# Side-chain swaps in a helical minibinder against RpoN

A leucine lies at the heart of the binding site on the RNA polymerase sigma-54 factor RpoN from an unclassified Geomicrobium, within a nonpolar helical patch bordered by charged residues. Variants of a 69-residue minibinder were compared at this site. All structures and effects on binding described here came from computation, and none was measured.

Target sequence: MKESSLREYVKKGHHDAANELVSVYYTDLLGYVKSKVSDEELARDLTQEIFIHMLESIRSFDERKASFRTWLYTIASHRVIDYFRSKAYQQAKKTRAIDVDDRQSEDFTEQLFRSFEVERILEFLQTFKESEQQIVRGKLLQGERFVDLADKMNIPESTIKTKYYTSLKRIKDAWEVDDHDQ

Starting binder sequence: GDEERRRIRARIAELDRETAAKFAAARQAMRERRVAGGGERQRLDNLVFRLMTQQGALIGQISNLEHRL

A model of the two together, with the target as the first chain:
């Protein structure tokens, strides 16, 4: 069933419409969320929450402003960003007693929260290699331990630490340049 | 007339409350699933899917009633 037919179907109140939208978009949307978060179970939870939000909002969807796909992925990207913003704030508050290796990242996280928009760091991360993006999201934004990242990614823990701290310095250097230019 | 429209609006309000309750139940089931294992996790996955289906059906009913106003 084509996207335009699905939107018309939902607006006319067909009882199977929500099932059809979920079945058409579920796999692609889950893949999108997995590309942004490292934890598969978290990705499933966020994806389901995105679909619930879509259902809450479908009655106000305006096809003159965007296609249904574009509108749905806007909801998805906002939910992912909101998760990282909330997680970074909680991580900055809970902080430095958990892992000695985290001291440098904890100070930088507090700076990011005080003066930084999460979208900016995610934008910087898009220029990094995929493994580096996963490491930074996992450790800096989601609070994962290095040992858990190493296990998940099948990369030695020492290599994870090296890649993380190198990436963090690169982000910090870019952040200081951008702040000066504002 | 006016009485029919009043009845339709009352029905929409009932369906809106039922829809909100099902959104809340789905979110609760998702929270419980995060700590559940084995068969309970599968049961909660199925429950979330069922609640989403029910939400879609309720939204359709509301849309049909709104077109009659």
């Amino acid at each position: 069933m084509k996207e335009s037919s699905l939107r018309e179907y939902v607006k006319k109140g067909h009882h199977d419409a929500a099932n059809e939208l979920v079945s058409v978009y579920y796999t692609d949307l889950l893949g999108y969320v997995k590309s942004k978060v490292s934890d598969e179970e978290l990705a499933r939870d966020l994806t389901q929450e995105i679909f619930i939000h879509m259902l809450e909002s479908i009655r106000s969807f305006d096809e003159r402003k965007a296609s249904f796909r574009t509108w749905l992925y806007t909801i998805a990207s906002h939910r992912v960003i909101d998760y990282f913003r909330s997680k970074a704030y909680q991580q900055a508050k809970k902080t430095r007693a958990i892992d000695v290796d985290d001291r440098q990242s904890e100070d930088f996280t507090e700076q990011l929260f005080r003066s930084f928009e999460v979208e900016r760091i995610l934008e910087f991360l898009q220029t990094f290699k995929e493994s580096e993006q996963q490491i930074v999201r996992g450790k800096l934004l989601q609070g994962e331990r290095f040992v858990d990242l190493a296990d998940k990614m099948n990369i030695p823990e020492s290599t994870i630490k090296t890649k993380y701290y190198t990436s963090l310095k690169r982000i910090k250097d870019a952040w200081e340049v951008d702040d000066h230019d504002q | 007339g006016d009485e029919e429209r009043r009845r339709i609006r009352a029905r929409i309000a009932e369906l809106d409350r039922e829809t909100a309750a099902k959104f809340a139940a789905a979110r609760q089931a998702m929270r419980e699933r995060r700590v559940a294992g084995g068969g309970e996790r599968q049961r909660l996955d199925n429950l979330v899917f069922r609640l989403m289906t029910q939400q879609g059906a309720l939204i359709g009913q509301i849309s049909n009633l709104e077109h009659r106003l």

That leucine, target Leu55, initially met Phe23 from the binder's first helix and Met52 and Ile59 from its second. Around this core, binder Arg27, Arg33, Arg34 and Arg41 paired with acidic target residues, while binder Asp16 and Glu66 paired with target Arg59. Each design was made from, and compared with, the best one so far, termed the incumbent.

## 1. Gly56Met

Gly56Met, in the second helix, was predicted to bind much more tightly and became the incumbent. The glycine had only grazed target Ala18, whereas methionine lay against Ala18, Val22, Leu55 and Ile58. Its flexible, nonpolar side chain probably filled space left empty by glycine, and may also have steadied the helix. Other contacts adjusted, with binder Phe49 replacing binder Met52 against target Val22 and binder Asp45 gaining a hydrogen bond to target Gln48.

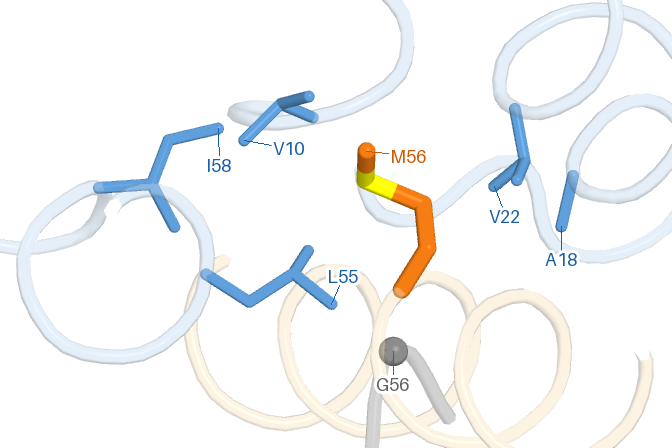
Gly56Met, with the old residue in gray, the new side chain in orange and target Val10, Ala18, Val22, Leu55 and Ile58 in blue. These views use one predicted model apiece and draw its polar contacts as dashes; the text follows the consensus of the predictions, so the two can differ.

## 2. Ala26Tyr+Arg41His

Predicted affinity was far lower for Ala26Tyr+Arg41His. In the incumbent, Ala26 on the first helix had brushed target Ile52, and Arg41 on the second had formed a salt bridge with target Glu41. The variant could not be placed reliably on the target. Crowding by tyrosine and loss of the charge pair were both plausible causes.

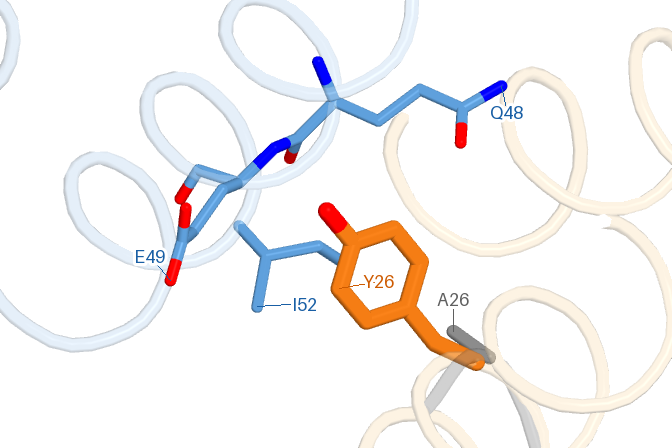
Ala26Tyr, overlaid on the incumbent's pose beside target Gln48, Glu49 and Ile52.

## 3. Met52Arg+Met56Leu

By the model, Met52Arg+Met56Leu was much less likely to bind. Binder Met52 had nestled among target Tyr26, Gln48, Phe51, Ile52 and Leu55, next to the patch covered by binder Met56. No dependable pose emerged for the variant. Burying a charged arginine seemed a likelier problem than introducing another nonpolar residue, although this design did not separate the swaps.

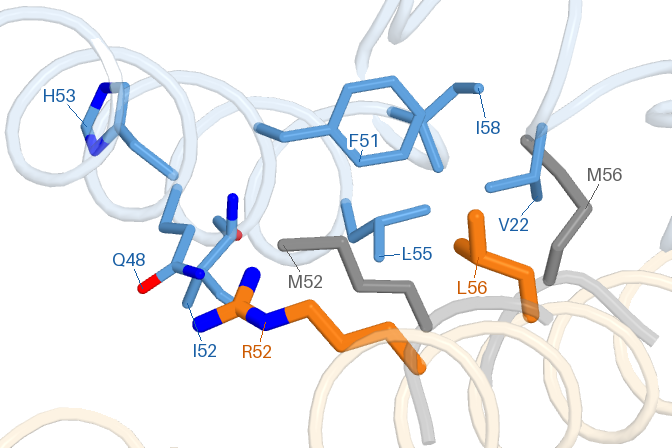
Met52Arg+Met56Leu, superimposed on the incumbent's pose near target Val22, Phe51, Ile52, Leu55 and Ile58.

## 4. Gln61Val

Gln61Val left predicted affinity essentially unchanged and was not carried forward. The glutamine, on the second helix, had no persistent target contact, and valine only skimmed Gly13 in a target loop. The position appeared too peripheral for either side chain to contribute much.

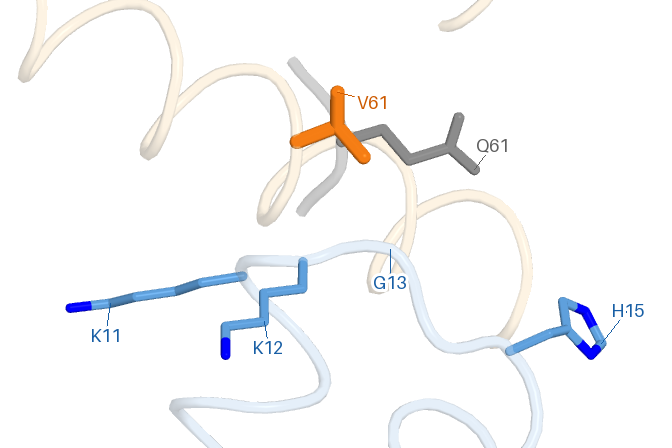
Gln61Val beside target Lys11, Lys12, Gly13 and His15.

## 5. Val48Thr

With Val48Thr, the binder was predicted to bind about as tightly as before, so the incumbent stood. Both side chains rested against target Gln48 from the second helix. Threonine closely resembles valine in size and branching, which probably preserved the contact, and its hydroxyl brought no evident benefit.

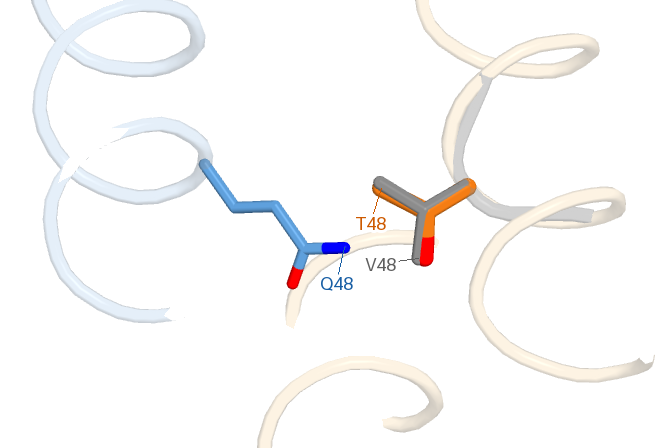
Val48Thr next to target Gln48.

## 6. Ile62Gln

Ile62Gln made no appreciable difference to predicted binding and was set aside. Isoleucine, late in the second helix, had made only glancing contact with target Arg59, whereas glutamine lay against it and formed a hydrogen bond. Meanwhile, binder Thr53 lost contact with target Ala18. These changes may have cancelled, or the new bond may have offered little over bonding to water.

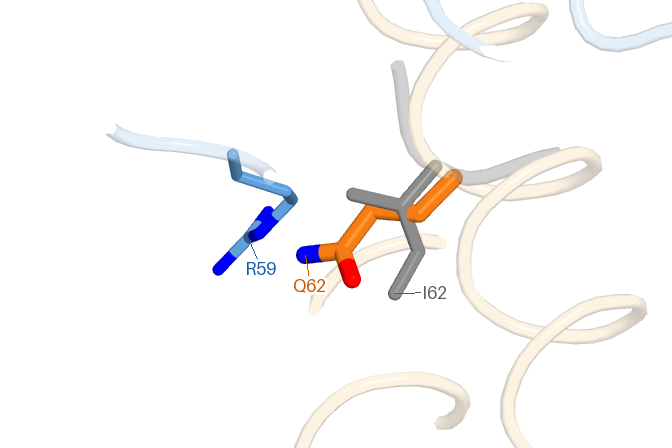
Ile62Gln alongside target Arg59.

## 7. Arg34His+Met52Ile

Arg34His+Met52Ile was predicted to weaken binding greatly. On the first helix, histidine formed a hydrogen bond with target Asp45, which the incumbent's arginine had scarcely reached. In the core, isoleucine kept target Phe51 and Leu55 and added Val22, but lost Tyr26, Gln48 and Ile52. The shorter, branched side chain probably could not span the surface that methionine covered, though removing arginine's charge near an acidic patch may also have mattered.

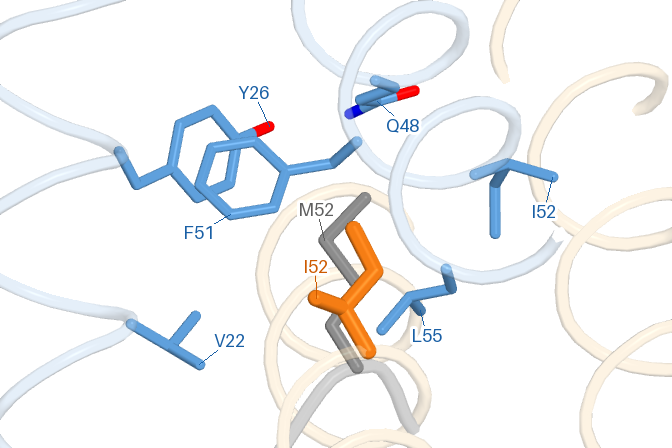
Met52Ile among target Val22, Tyr26, Gln48, Phe51, Ile52 and Leu55.

## 8. Phe49Met+Glu66Leu

The design carrying Phe49Met+Glu66Leu was predicted to bind far more weakly. Binder Phe49 had covered target Val22, Ser23 and Tyr26, while Glu66, farther along the same binder helix, had paired with target Arg59. The variant's placement was uncertain. Losing the broad aromatic surface, the salt bridge or both could have accounted for the decline.

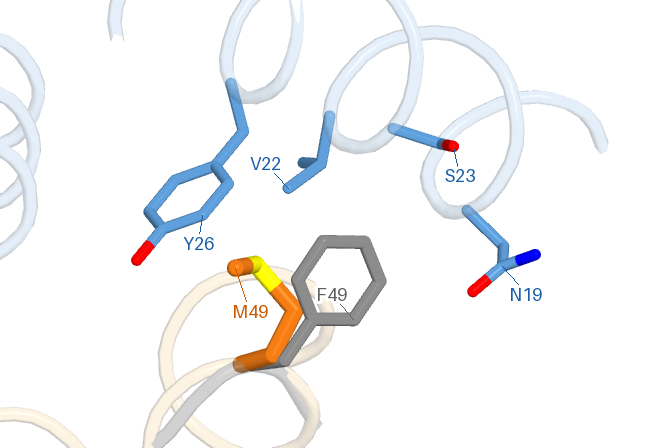
Phe49Met, overlaid on the incumbent's pose with target Asn19, Val22, Ser23 and Tyr26.

## 9. Arg33Tyr+Arg41Lys

Arg33Tyr+Arg41Lys gave a much lower predicted affinity. Binder Arg33, on the first helix, had formed salt bridges with target Glu41 and Asp45 despite lying near the positive target Arg44. Binder Arg41 had also engaged Glu41. No trustworthy pose was obtained, but neutral tyrosine cannot supply a salt bridge, and lysine keeps the charge with a shorter reach, so either might have loosened this end of the interface.

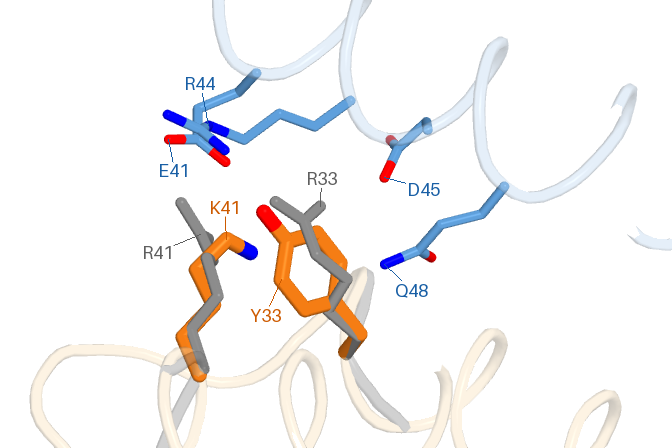
Arg33Tyr+Arg41Lys, placed on the incumbent's pose near target Glu41, Arg44, Asp45 and Gln48.

## 10. Arg33Glu+Arg41Lys

The model made Arg33Glu+Arg41Lys far less likely to bind than the incumbent, and gave it no settled pose. Glutamate might in principle have paired with target Arg44, but it would also have faced target Glu41 and Asp45, the former arginine's partners. Repulsion was a reasonable explanation. However, this design shared Arg41Lys with the previous one, so the lysine could have contributed to both losses.

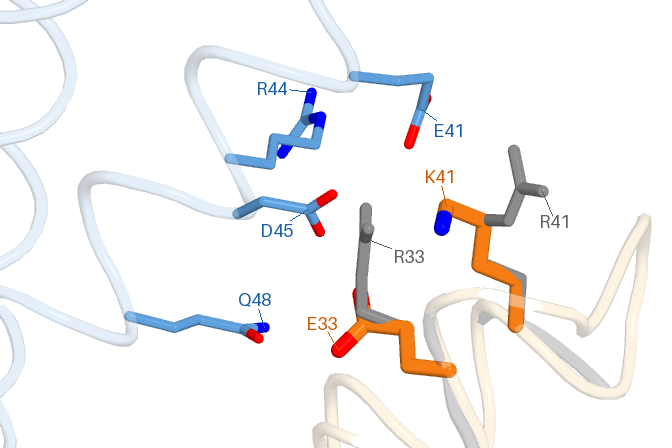
Arg33Glu+Arg41Lys, superimposed on the incumbent's pose beside target Glu41, Arg44, Asp45 and Gln48.

## 11. Thr53Val+Ser63Trp

Thr53Val+Ser63Trp was predicted to strengthen binding, and both second-helix swaps joined Met56 in the incumbent. Valine retained threonine's contacts with target Ala18 and Asn19 and added His15 and Val22. Where serine had lightly touched target Val10 and Lys11, tryptophan spread across Arg7, Val10, Lys11, Ile58 and Arg59, although binder Ile59 lost contact with Arg59. An indole ring can lie along the hydrocarbon portions of basic side chains, and valine suits a nonpolar neighbourhood, so either swap could have helped.

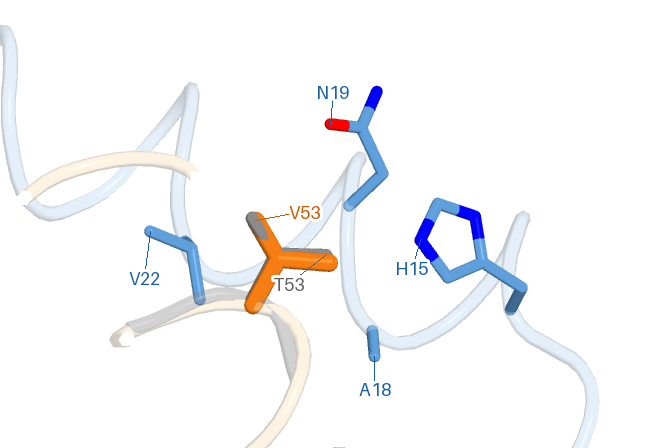
Thr53Val among target His15, Ala18, Asn19 and Val22.

## 12. Asp16Glu+Met56Leu

Predicted affinity stayed about level with Asp16Glu+Met56Leu, and neither swap was kept. Glutamate on the first helix preserved the salt bridge to target Arg59 and also leaned against that residue. Leucine held target Val10, Ala18, Leu21 and Leu55 but gave up Val22 and Ile58. Unless glutamate masked a loss, leucine was an adequate substitute, suggesting that Met52Arg had been the main liability in design 3.

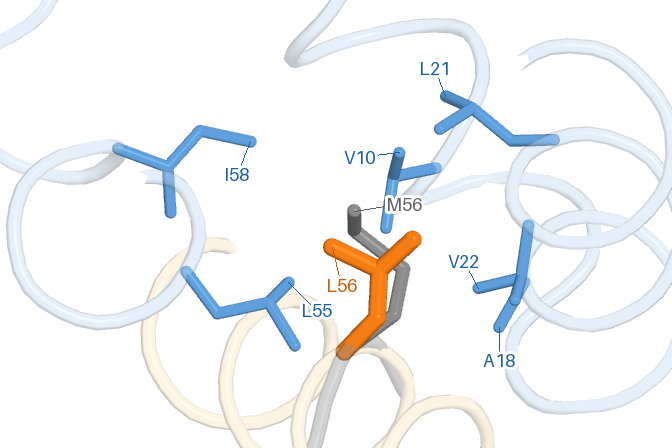
Met56Leu with target Val10, Ala18, Leu21, Val22, Leu55 and Ile58.

## 13. Arg41Val+Asp45Pro

Much weaker binding was predicted for Arg41Val+Asp45Pro. The swaps removed the side chains responsible for a salt bridge to target Glu41 and a hydrogen bond to target Gln48, respectively, and the variant found no convincing position. Proline, which lacks a backbone amide hydrogen, may additionally have distorted the binder's second helix.

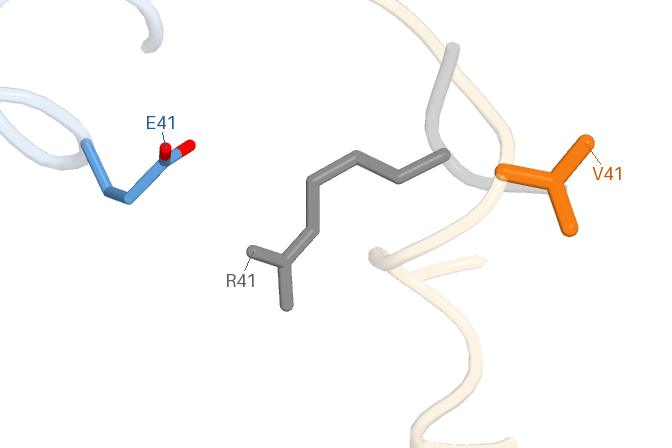
Arg41Val, overlaid on the incumbent's pose next to target Glu41.

## 14. Met30Leu+Arg33Ala

Met30Leu+Arg33Ala sharply lowered predicted affinity. Binder Met30 had lain against target Gln48 and Glu49, and binder Arg33 had bridged target Glu41 and Asp45. Neither replacement maintained a target contact, and the binder shifted, separating its Met56 from target Ile58 and its Trp63 from target Arg59. This stretch of the first helix therefore seemed to help position the whole interface.

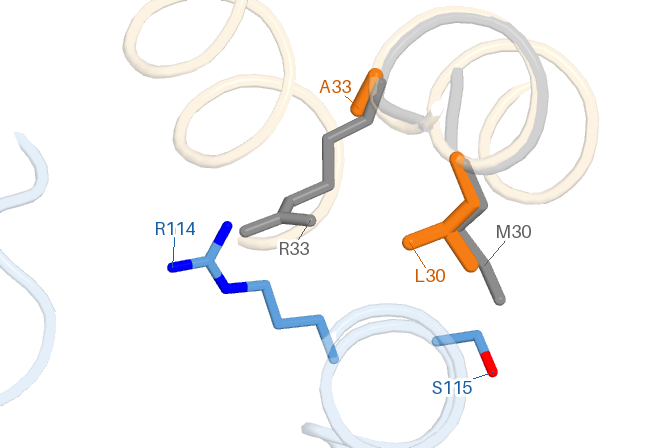
Met30Leu+Arg33Ala, with the old binder overlaid on the new pose and target Arg114 and Ser115 shown.

## 15. His67Asp

His67Asp was predicted to bind more tightly and became the incumbent. Histidine, near the end of the second helix, had hardly reached target Lys11, whereas aspartate formed salt bridges with both Arg7 and Lys11. Binder Asn64 also settled against Lys11 and hydrogen-bonded to its backbone, and binder Arg34 gained a salt bridge to target Glu49. A negative charge facing the basic edge of the site was the likely source of the gain.

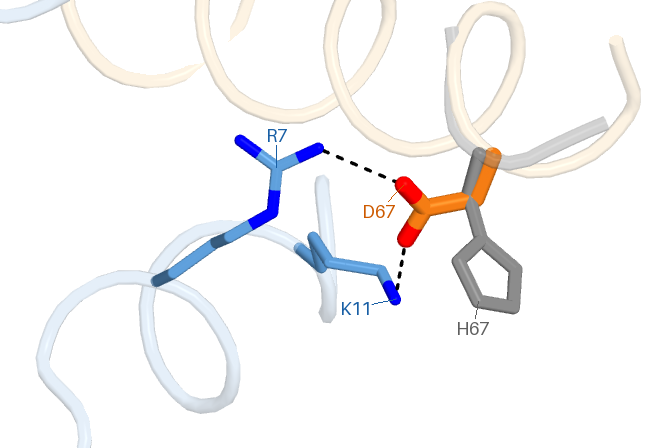
His67Asp beside target Arg7 and Lys11.

## 16. Arg33Asp+Val53Lys

According to the model, Arg33Asp+Val53Lys was much less likely to bind. Binder Arg33 had paired with target Glu41, and binder Val53 had sat among target His15, Ala18, Asn19 and Val22. The new contacts could not be assigned with confidence. Aspartate may have been repelled by the acidic patch, while lysine may have been too long and polar for valine's place.

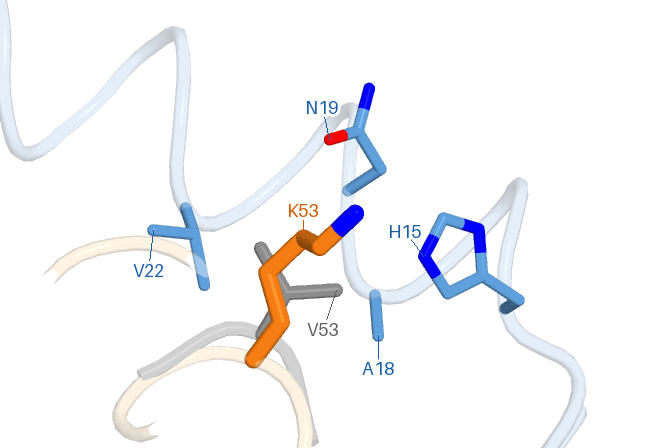
Val53Lys, placed on the incumbent's pose among target His15, Ala18, Asn19 and Val22.

## The best design and the target's preferences

Design 15 was the best overall, carrying Thr53Val+Gly56Met+Ser63Trp+His67Asp. Its interface was modelled with confidence, and its predicted affinity was far higher than that of the start.

Final binder sequence: GDEERRRIRARIAELDRETAAKFAAARQAMRERRVAGGGERQRLDNLVFRLMVQQMALIGQIWNLEDRL

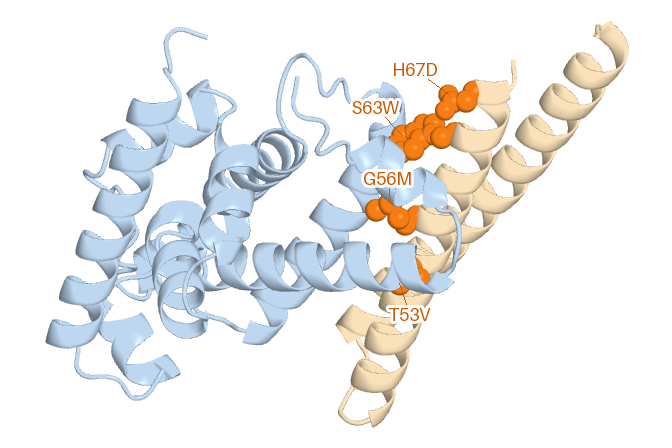
The final complex, with the target in pale blue, the binder in pale orange and side chains that differ from the start as orange spheres.

The predictions favored a well-filled nonpolar core over target Val22, Ile52, Leu55 and Ile58. The clearest evidence was for methionine at binder position 56, where leucine also appeared tolerable. Around it, the preferred binder retained Phe23, Phe49 and the long, unbranched Met52. Valine at position 53 and tryptophan at 63 extended this surface, although they were assessed only as a pair.

At the margins, the predictions favored complementary charge: binder Arg33, Arg34 and Arg41 toward the patch formed by target Glu41, Asp45 and Glu49, acidic residues at binder positions 16 and 66 toward target Arg59, and binder Asp67 toward target Arg7 and Lys11. The swaps tried at binder positions 48, 61 and 62 mattered little. On the less certain evidence of paired swaps, the changes to avoid in the binder were positive charges at 52 or 53, a shorter side chain at 52, loss of the ring at 49, proline within the second helix, and replacement of Arg33 or Arg41.